Designing a nanobody against 1,4-dihydroxy-6-naphthoate synthase

The target was 1,4-dihydroxy-6-naphthoate synthase from Paenibacillus, possibly a single domain of it: MVKPNLFCKVFIDTEIHQDELLHLINSEISGEVNKLEITNSTLIIEIRKNVEFDSVRSENLSDGFLFYKYYLEIEPFSEVVERDYIKAVADLLKKLWESNIGAVAACDFEDLLPRNSR

The starting nanobody was: EVQLVESGGGLVQAGGSLRLSCAASGSIYGSYLMRWYRQAPGKQRELVASIWNTGTTNYVDSVKGRFTISRDNAENTLYLQMNSLKPEDTAVYYCWDLNLRDRGKTYWGQGTQVTVSS

Folding the sequences together gives this model.
């Protein structure tokens, strides 16, 4: 059986420190933390600093997200049902947006994810 | 891991045309965003054109209407059709890829020289 590519890279635009970002993300997914990695029964999430960070270029509407301060690497934990994984990613995106954190997901299933109104 | 190799550069008179190719060592189905950049002597590398996994394209103003970016997933190749070339288009042209199959890593080609004589 060929497994779909469920890897998701989420670019994060925020002024907060990565420890605060970690706490915010974990308030949504309630996982086990190891350094900058959070794991629950559904997701594995790792927070990374974006070496391409550029506060000026990040303001470009078409591709500024490539220059955001952080990004998340998200993948399913073990053999989670695809629908449950995608829903968890969607819920995380909504949480980030509700907290006024810019988030842009790059993945093969973007058409199944909510869109940010702002 | 992805390797990108550009070809199709050369010397051409102003008003002429060239088609650049960028062959990928792996499938570009995993590519979220592919780009052409260029770097003229003594200048910073600049974006020329982008093509997204959705097929949406973007261009820098100086090449709009003259250049066309395209991709052929079956051939694992990115293209740049350059028409109505001007001496200011003289540069080394680089292929770039953001590949979701490799955890969202970005890759650069080695570049191909385009020289436009007046």
């Amino acid at each position: 059986m060929v497994k779909p590519n469920l890897f998701c890279k989420v670019f994060i635009d925020t002024e907060i420190h990565q420890d605060e970002l970690l706490h915010l993300i974990n308030s949504e997914i309630s996982g086990e933390v190891n350094k900058l990695e959070i794991t629950n029964s559904t997701l594995i999430i790792e927070i990374r600093k974006n070496v391409e960070f550029d506060s000026v270029r990040s303001e470009n509407l078409s591709d500024g997200f490539l220059f955001y301060k952080y990004y998340l690497e998200i993948e399913p934990f073990s053999e989670v049902v695809e629908r449950d994984y995608i829903k968890a990613v969607a819920d995380l995106l909504k949480k980030l947006w509700e907290s006024n954190i810019g988030a842009v997901a790059a993945c093969d299933f973007e058409d199944l994810l909510p869109r940010n109104s702002r | 891991e992805v390797q990108l190799v550009e070809s199709g550069g050369g010397l051409v008179q102003a008003g002429g045309s060239l088609r650049l190719s960028c062959a990928a060592s792996g499938s570009i189905y995993g590519s979220y965003l592919m780009r052409w950049y260029r770097q003229a002597p003594g200048k910073q590398r600049e974006l020329v054109a982008s093509i997204w996994n959705t097929g949406t394209t973007n261009y820098v103003d100086s090449v709009k209407g003259r250049f066309t970016i395209s991709r052929d997933n079956a051939e694992n190749t990115l293209y740049l059709q350059m028409n109505s070339l001007k001496p200011e288009d003289t540069a080394v042209y680089y292929c770039w890829d953001l590949n979701l199959r490799d955890r969202g890593k970005t890759y650069w080609g080695q570049g191909t020289q385009v020289t436009v004589s007046s």

All structures and effects on binding here are a computer model's plausible guesses, not measurements.

The first variant combined p.Tyr32Leu and p.Arg103Met, and its predicted affinity was sharply reduced. In the starting binder, Tyr32 in the CDR1 loop lay against target Phe65, Ala106 and Glu110, hydrogen bonding to the glutamate. Arg103 in CDR3 rested on target Phe7 and formed salt bridges with Glu73 and Glu75. Neither replacement could supply those polar bonds, and no reliable binding pose emerged. The starting design remained the current lead.

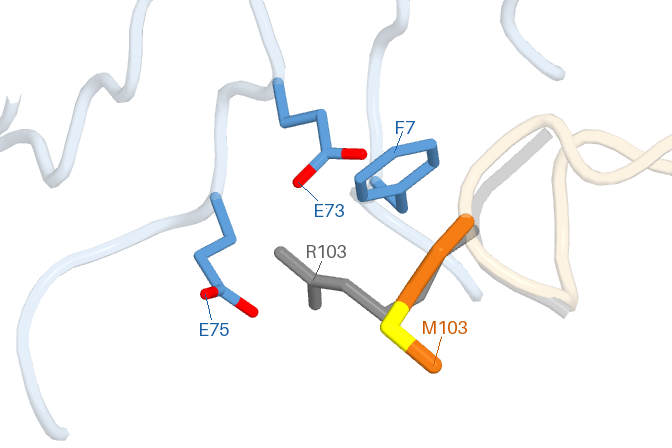
The p.Arg103Met mutation is overlaid on the earlier pose, with the old side chain gray, the new one orange and target Phe7, Glu73 and Glu75 blue. These views use one predicted model apiece and draw its polar contacts as dashes; the text counts only contacts that most of the models share.

When p.Tyr32Trp, p.Arg103Ala and p.Gly104Thr were introduced, the modelled complex was far weaker. Tryptophan kept an aromatic ring but lacked the tyrosine hydroxyl, and alanine removed the arginine's charge and reach. Threonine added bulk where the backbone of binder Gly104 had hydrogen bonded to target Lys9. The new pose was uncertain, and any of the three could have been responsible.

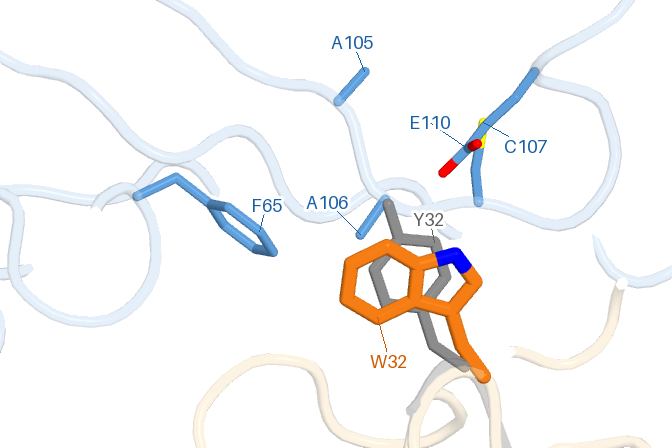
The p.Tyr32Trp mutation is overlaid on the earlier pose near target Phe65, Ala106 and Glu110.

The p.Leu100Trp and p.Gly104Leu mutations severely compromised predicted affinity. Binder Leu100, in CDR3, had nestled against target Ala106 and Cys107. Both replacements were much larger and may have crowded the loop, though no dependable pose was available to show it.

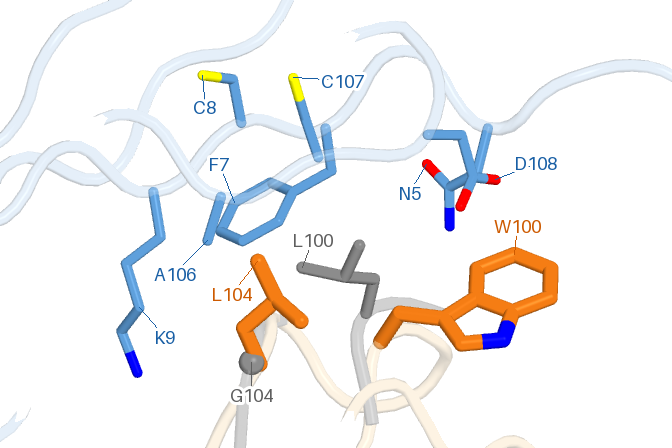
The p.Leu100Trp and p.Gly104Leu mutations appear with target Phe7, Lys9, Ala106 and Cys107.

Next came p.Arg35His with p.Leu98Lys, which greatly worsened predicted binding. Binder Arg35, in CDR1, had formed a salt bridge with target Asp63, while Leu98 in CDR3 just grazed target Phe11 and Leu66. Histidine is shorter than arginine and mostly neutral, and lysine would bring a charge near hydrophobic residues. Either might explain why the binder could no longer be placed with confidence.

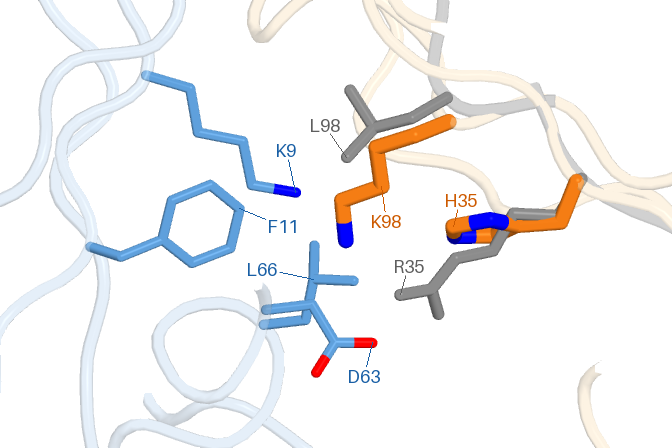
The p.Leu98Lys and p.Arg35His mutations are overlaid on the earlier pose near target Phe11, Asp63 and Leu66.

With p.Leu33Ile and p.Leu100Arg, the expected affinity fell steeply. Binder Leu33, in CDR1, had leaned on target Leu66, and isoleucine branches closer to the backbone. Arginine put a long, charged chain where leucine had met target Ala106 and Cys107. Both hydrophobic contacts may have suffered, but the new arrangement was unresolved.

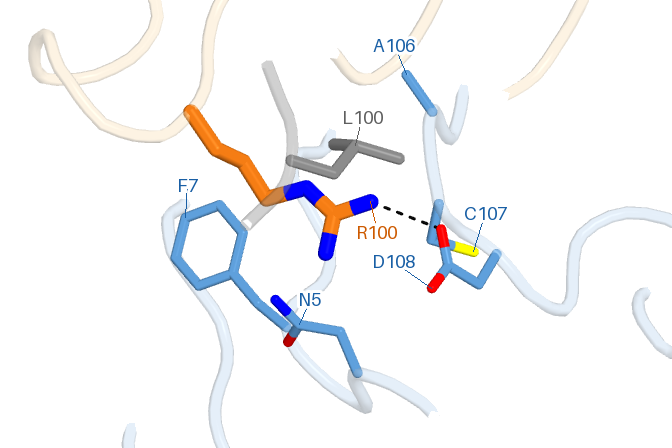
The p.Leu100Arg mutation is shown with target Ala106, Cys107 and Asp108.

Predicted affinity after p.Tyr32Lys, p.Trp52His and p.Leu100Gly was much reduced. Binder Trp52, in CDR2, had shared target Phe65 with binder Tyr32. Shrinking one ring, removing the other and deleting the leucine side chain probably stripped away too much packing surface, and no clear pose remained.

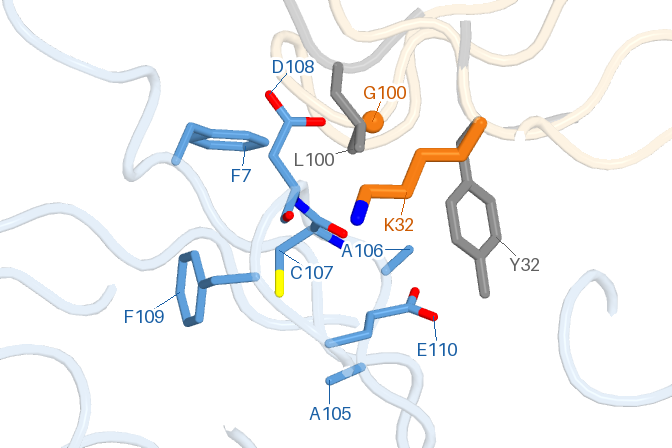
The p.Tyr32Lys and p.Leu100Gly mutations are overlaid on the earlier pose near target Ala106, Cys107 and Glu110.

When p.Tyr32Glu, p.Arg35Lys and p.Arg103Gly were introduced, the computed complex was far weaker and its geometry uncertain. The new glutamate may have been repelled by target Glu110. Lysine kept a positive charge for target Asp63 but had less reach, and glycine offered no side chain to cover target Phe7.

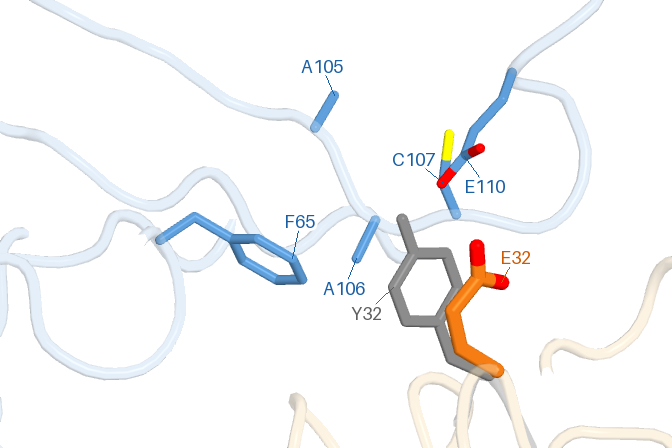
The p.Tyr32Glu mutation is overlaid on the earlier pose near target Phe65, Ala106 and Glu110.

The p.Arg35Lys and p.Trp52Arg mutations compromised predicted affinity, though less severely than the earlier variants had. They changed the salt bridge partner of target Asp63 and replaced the ring against target Phe65 with a flexible cation. The pose was again unreliable, and the two effects could not be separated.

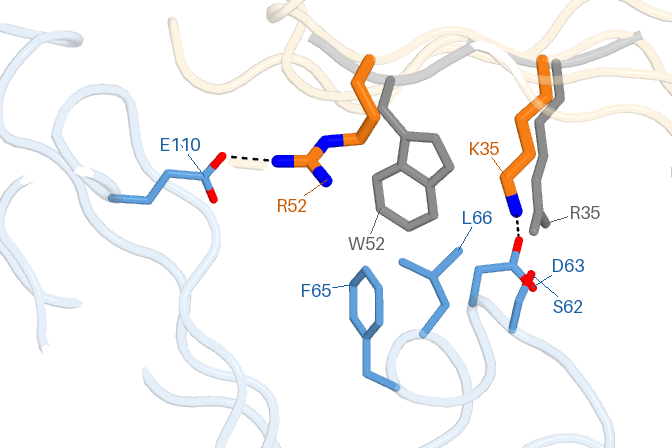
The p.Arg35Lys and p.Trp52Arg mutations appear with target Asp63, Phe65 and Leu66.

Next came p.Leu33Phe, p.Asn53Gly and p.Leu98Ile, which greatly worsened modelled binding. Two of them reshaped binder side chains beside target Leu66, while glycine replaced a CDR2 asparagine that had only brushed target Cys107. A poorer fit or a floppier loop was plausible, but there were no trustworthy new contacts to check.

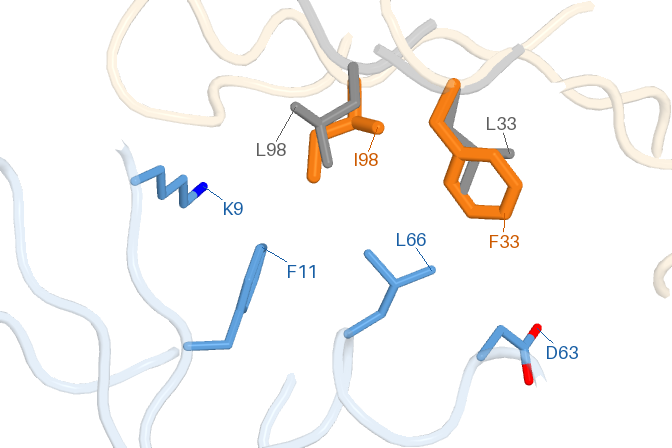
The p.Leu98Ile and p.Leu33Phe mutations are overlaid on the earlier pose near target Phe11 and Leu66.

With p.Arg103Phe alone, predicted affinity fell sharply. Phenylalanine could in principle cover target Phe7, but it could not pair with Glu73 and Glu75, and no settled pose was found. In the setting of the starting design, the ring apparently did not make up for the arginine.

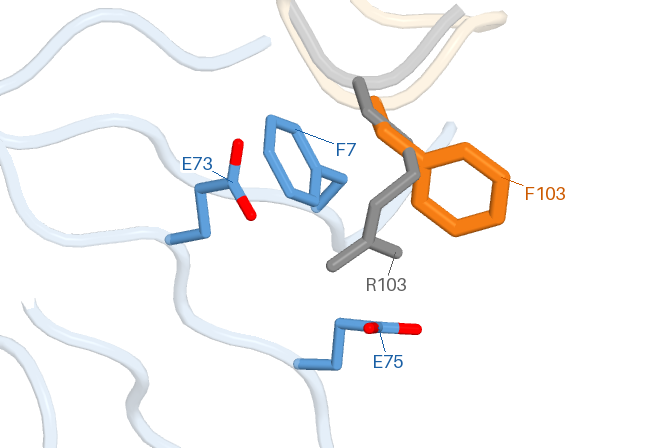
The p.Arg103Phe mutation is shown with target Phe7, Glu73 and Glu75.

Predicted affinity after p.Asn53Arg was improved. Where the asparagine had scarcely reached target Cys107, arginine lay against target Asp108 and Glu110 and formed salt bridges with Glu110 and Asp111. A long, positive side chain seemed well suited to this acidic patch. This variant became the current lead.

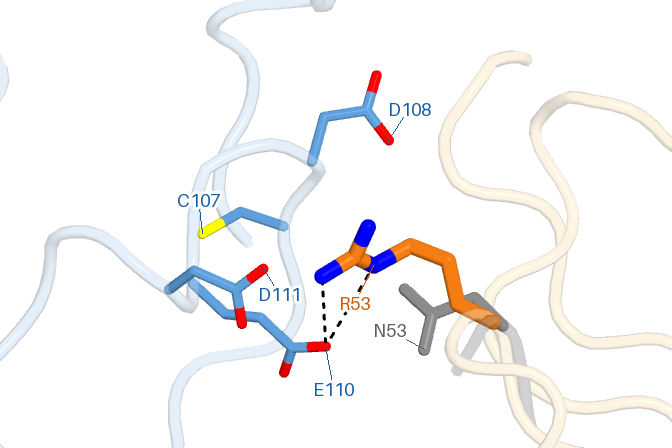
The p.Asn53Arg mutation is shown with target Cys107, Asp108, Glu110 and Asp111.

When p.Trp96Phe, p.Arg103Phe and p.Thr106Ile were added to the current lead, the modelled complex was far weaker. In the binder's CDR3, Trp96 had pressed against target Leu66, while Thr106 had no consistent partner. The variant shrank the ring at position 96 and gave up the salt bridges at 103, but its pose was too uncertain to reveal which change mattered.

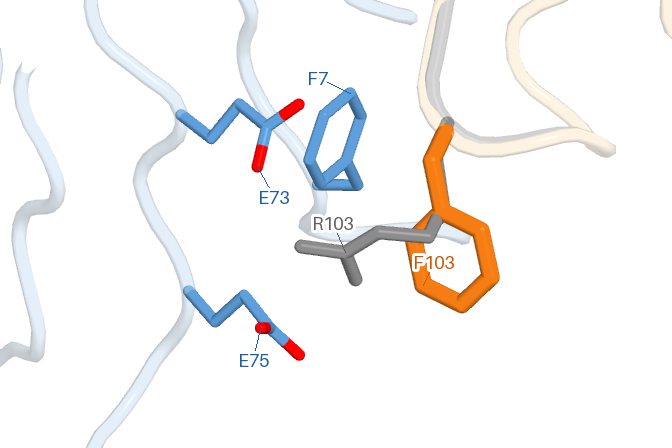
The p.Arg103Phe mutation appears beside target Phe7, Glu73 and Glu75.

The p.Tyr29Phe and p.Leu100Val mutations badly compromised predicted affinity. In the current lead, Tyr29 of CDR1 touched target Val2, and binder Leu100 made a backbone hydrogen bond to target Asn5 besides meeting Ala106 and Cys107. Though both changes were conservative, no convincing pose survived. Valine may have been too short, but it was not tested alone.

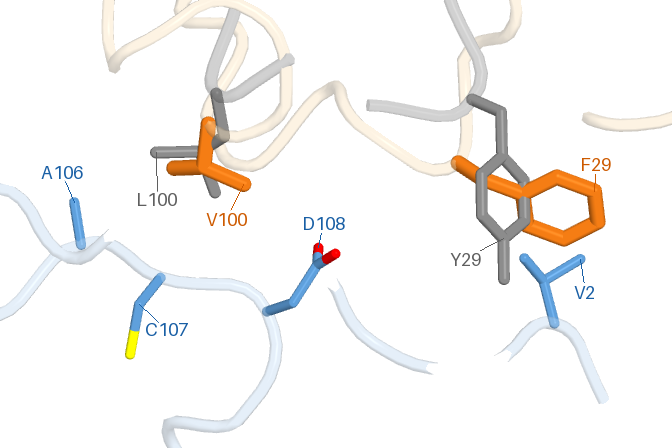
The p.Leu100Val and p.Tyr29Phe mutations appear with target Val2, Ala106 and Cys107.

Next came p.Arg35Ser, p.Trp96Phe and p.Arg103Phe, which greatly improved predicted binding. Binder Phe96 kept the contact with target Leu66, and binder Phe103 kept the one with target Phe7. Binder Ser35 had no regular partner, and the salt bridges to target Asp63, Glu73 and Glu75 were gone. The binder also lost the packing of Arg53 against target Glu110 and the backbone bond from Leu100 to target Asn5. In exchange, its framework engaged: Tyr37 lay against target Asp63 and hydrogen bonded to it, and Arg45 made a backbone hydrogen bond with target Arg57.

The same two phenylalanines had fared poorly alongside p.Thr106Ile. Perhaps the small serine let the framework approach and made them acceptable, or perhaps the isoleucine had been harmful. No variant isolated either change. All three mutations were carried forward in the current lead.

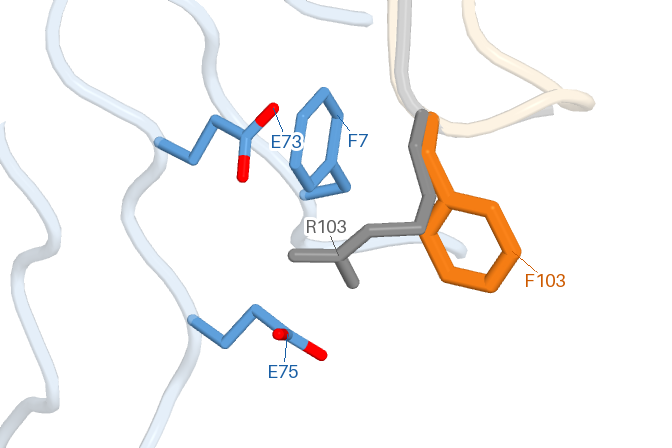
The p.Arg103Phe mutation is drawn with target Phe7, Glu73 and Glu75.

With p.Tyr29Ala and p.Thr54Ser, the expected affinity rose. Binder Tyr29 by now had no lasting contact with the target, and Thr54 in CDR2 only skimmed target Glu110. Neither replacement made a stable contact, so the contacts did not explain the gain. Both mutations joined the current lead.

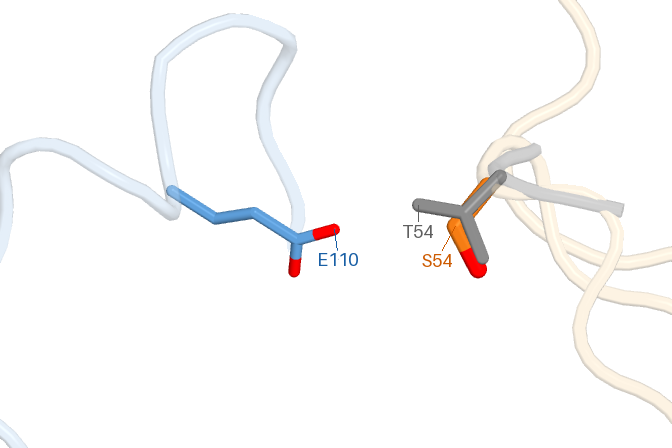
The p.Thr54Ser mutation is shown with target Glu110.

Predicted affinity after p.Trp52Phe and p.Arg53Asn was reduced. The smaller ring at binder position 52 no longer held on to target Phe65. Binder Arg53 had been forming salt bridges with target Asp108 and Glu110 and a hydrogen bond to the Asp108 backbone, whereas asparagine hardly reached Asp108. A hydrogen bond from binder Trp108 to target Glu52 also disappeared.

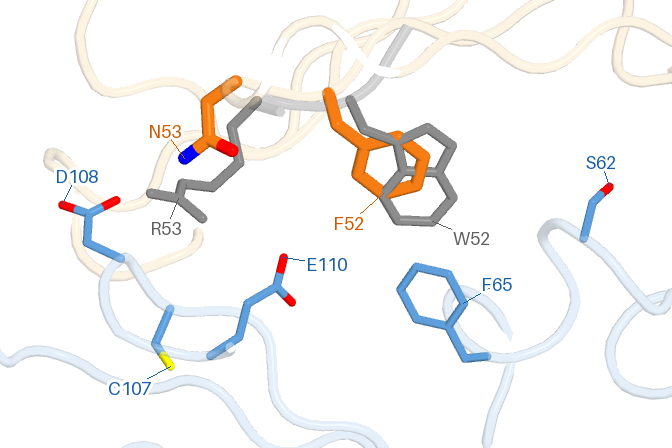
The p.Arg53Asn and p.Trp52Phe mutations appear with target Phe65, Asp108 and Glu110.

When p.Phe96Leu was introduced, the computed complex was far weaker. Leucine still touched target Leu66, and binder Tyr37 and Trp108 even gained contact with target Phe67. However, binder Arg53 lost its hydrogen bond to the backbone of target Asp108 and its salt bridge with Glu110. The ring at position 96 may have helped seat the binder so that those bonds could form.

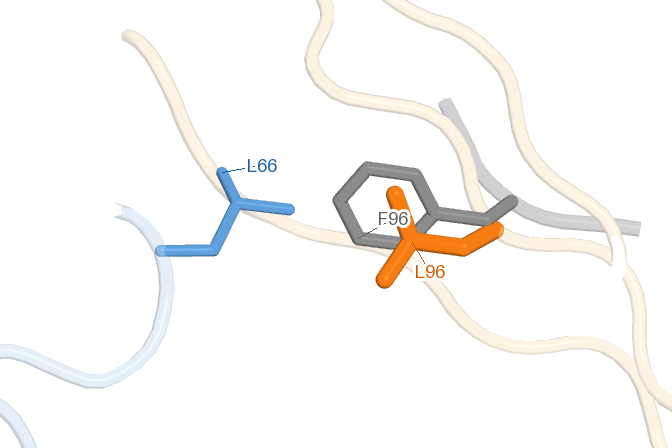
The p.Phe96Leu mutation is shown with target Leu66.

The p.Arg53Trp mutation severely compromised predicted affinity. Tryptophan rested against target Glu110 and hydrogen bonded to it, and binder Leu100 regained its backbone bond to target Asn5. But both salt bridges at position 53 were lost, along with its hold on target Asp108, suggesting that this patch called for positive charge more than bulk.

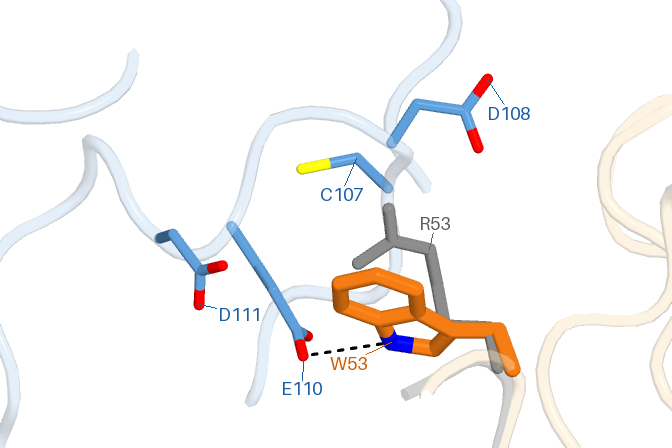
The p.Arg53Trp mutation is shown with target Asp108, Glu110 and Asp111.

The best design overall carried p.Tyr29Ala, p.Arg35Ser, p.Asn53Arg, p.Thr54Ser, p.Trp96Phe and p.Arg103Phe. It had a confidently modelled interface and was predicted to bind far better than the start. Its sequence was: EVQLVESGGGLVQAGGSLRLSCAASGSIAGSYLMSWYRQAPGKQRELVASIWRSGTTNYVDSVKGRFTISRDNAENTLYLQMNSLKPEDTAVYYCFDLNLRDFGKTYWGQGTQVTVSS

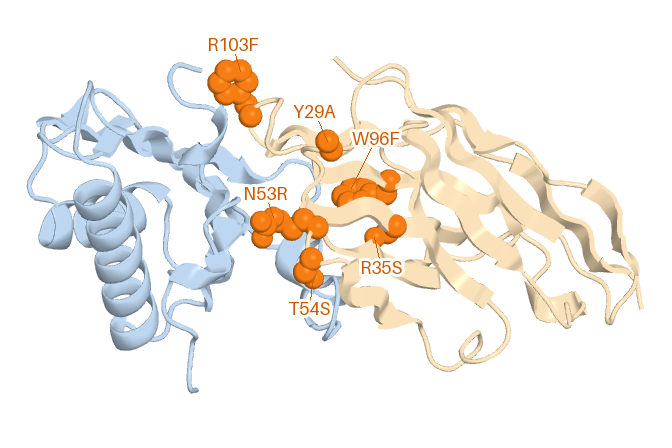
The whole final complex is shown with the target pale blue, the binder pale orange and the side chains that differ from the start as orange spheres.

For this target, the predictions most clearly favored arginine at binder position 53, facing target Asp108 and Glu110, and an aromatic ring at 96, against target Leu66. Around these lay a largely hydrophobic surface, with binder Tyr32 on target Ala106 and Glu110, binder Leu33 on target Leu66, and binder Trp52 on target Phe65. In CDR3, Leu98 met target Phe11, Leu100 met target Ala106 and Cys107, and Phe103 met target Met1 and Phe7. Binder Arg101 added a salt bridge to target Asp108, and the backbone of binder Gly104 bonded to target Lys9. Framework Tyr37, Arg45 and Trp108 hydrogen bonded to target Asp63, Arg57 and Glu52 respectively, with framework Leu47 also resting on Asp63.

The predictions argued against asparagine or tryptophan at binder position 53 and leucine at 96. They also favored leaving binder Tyr32, Leu33, Trp52, Leu98, Leu100 and Gly104 alone, although these were only ever changed alongside other residues. Smaller side chains at 29 and 54 were favored as a pair. Phenylalanine at 103 was favored only in company with Ser35 and Phe96, so those three are best treated as a set.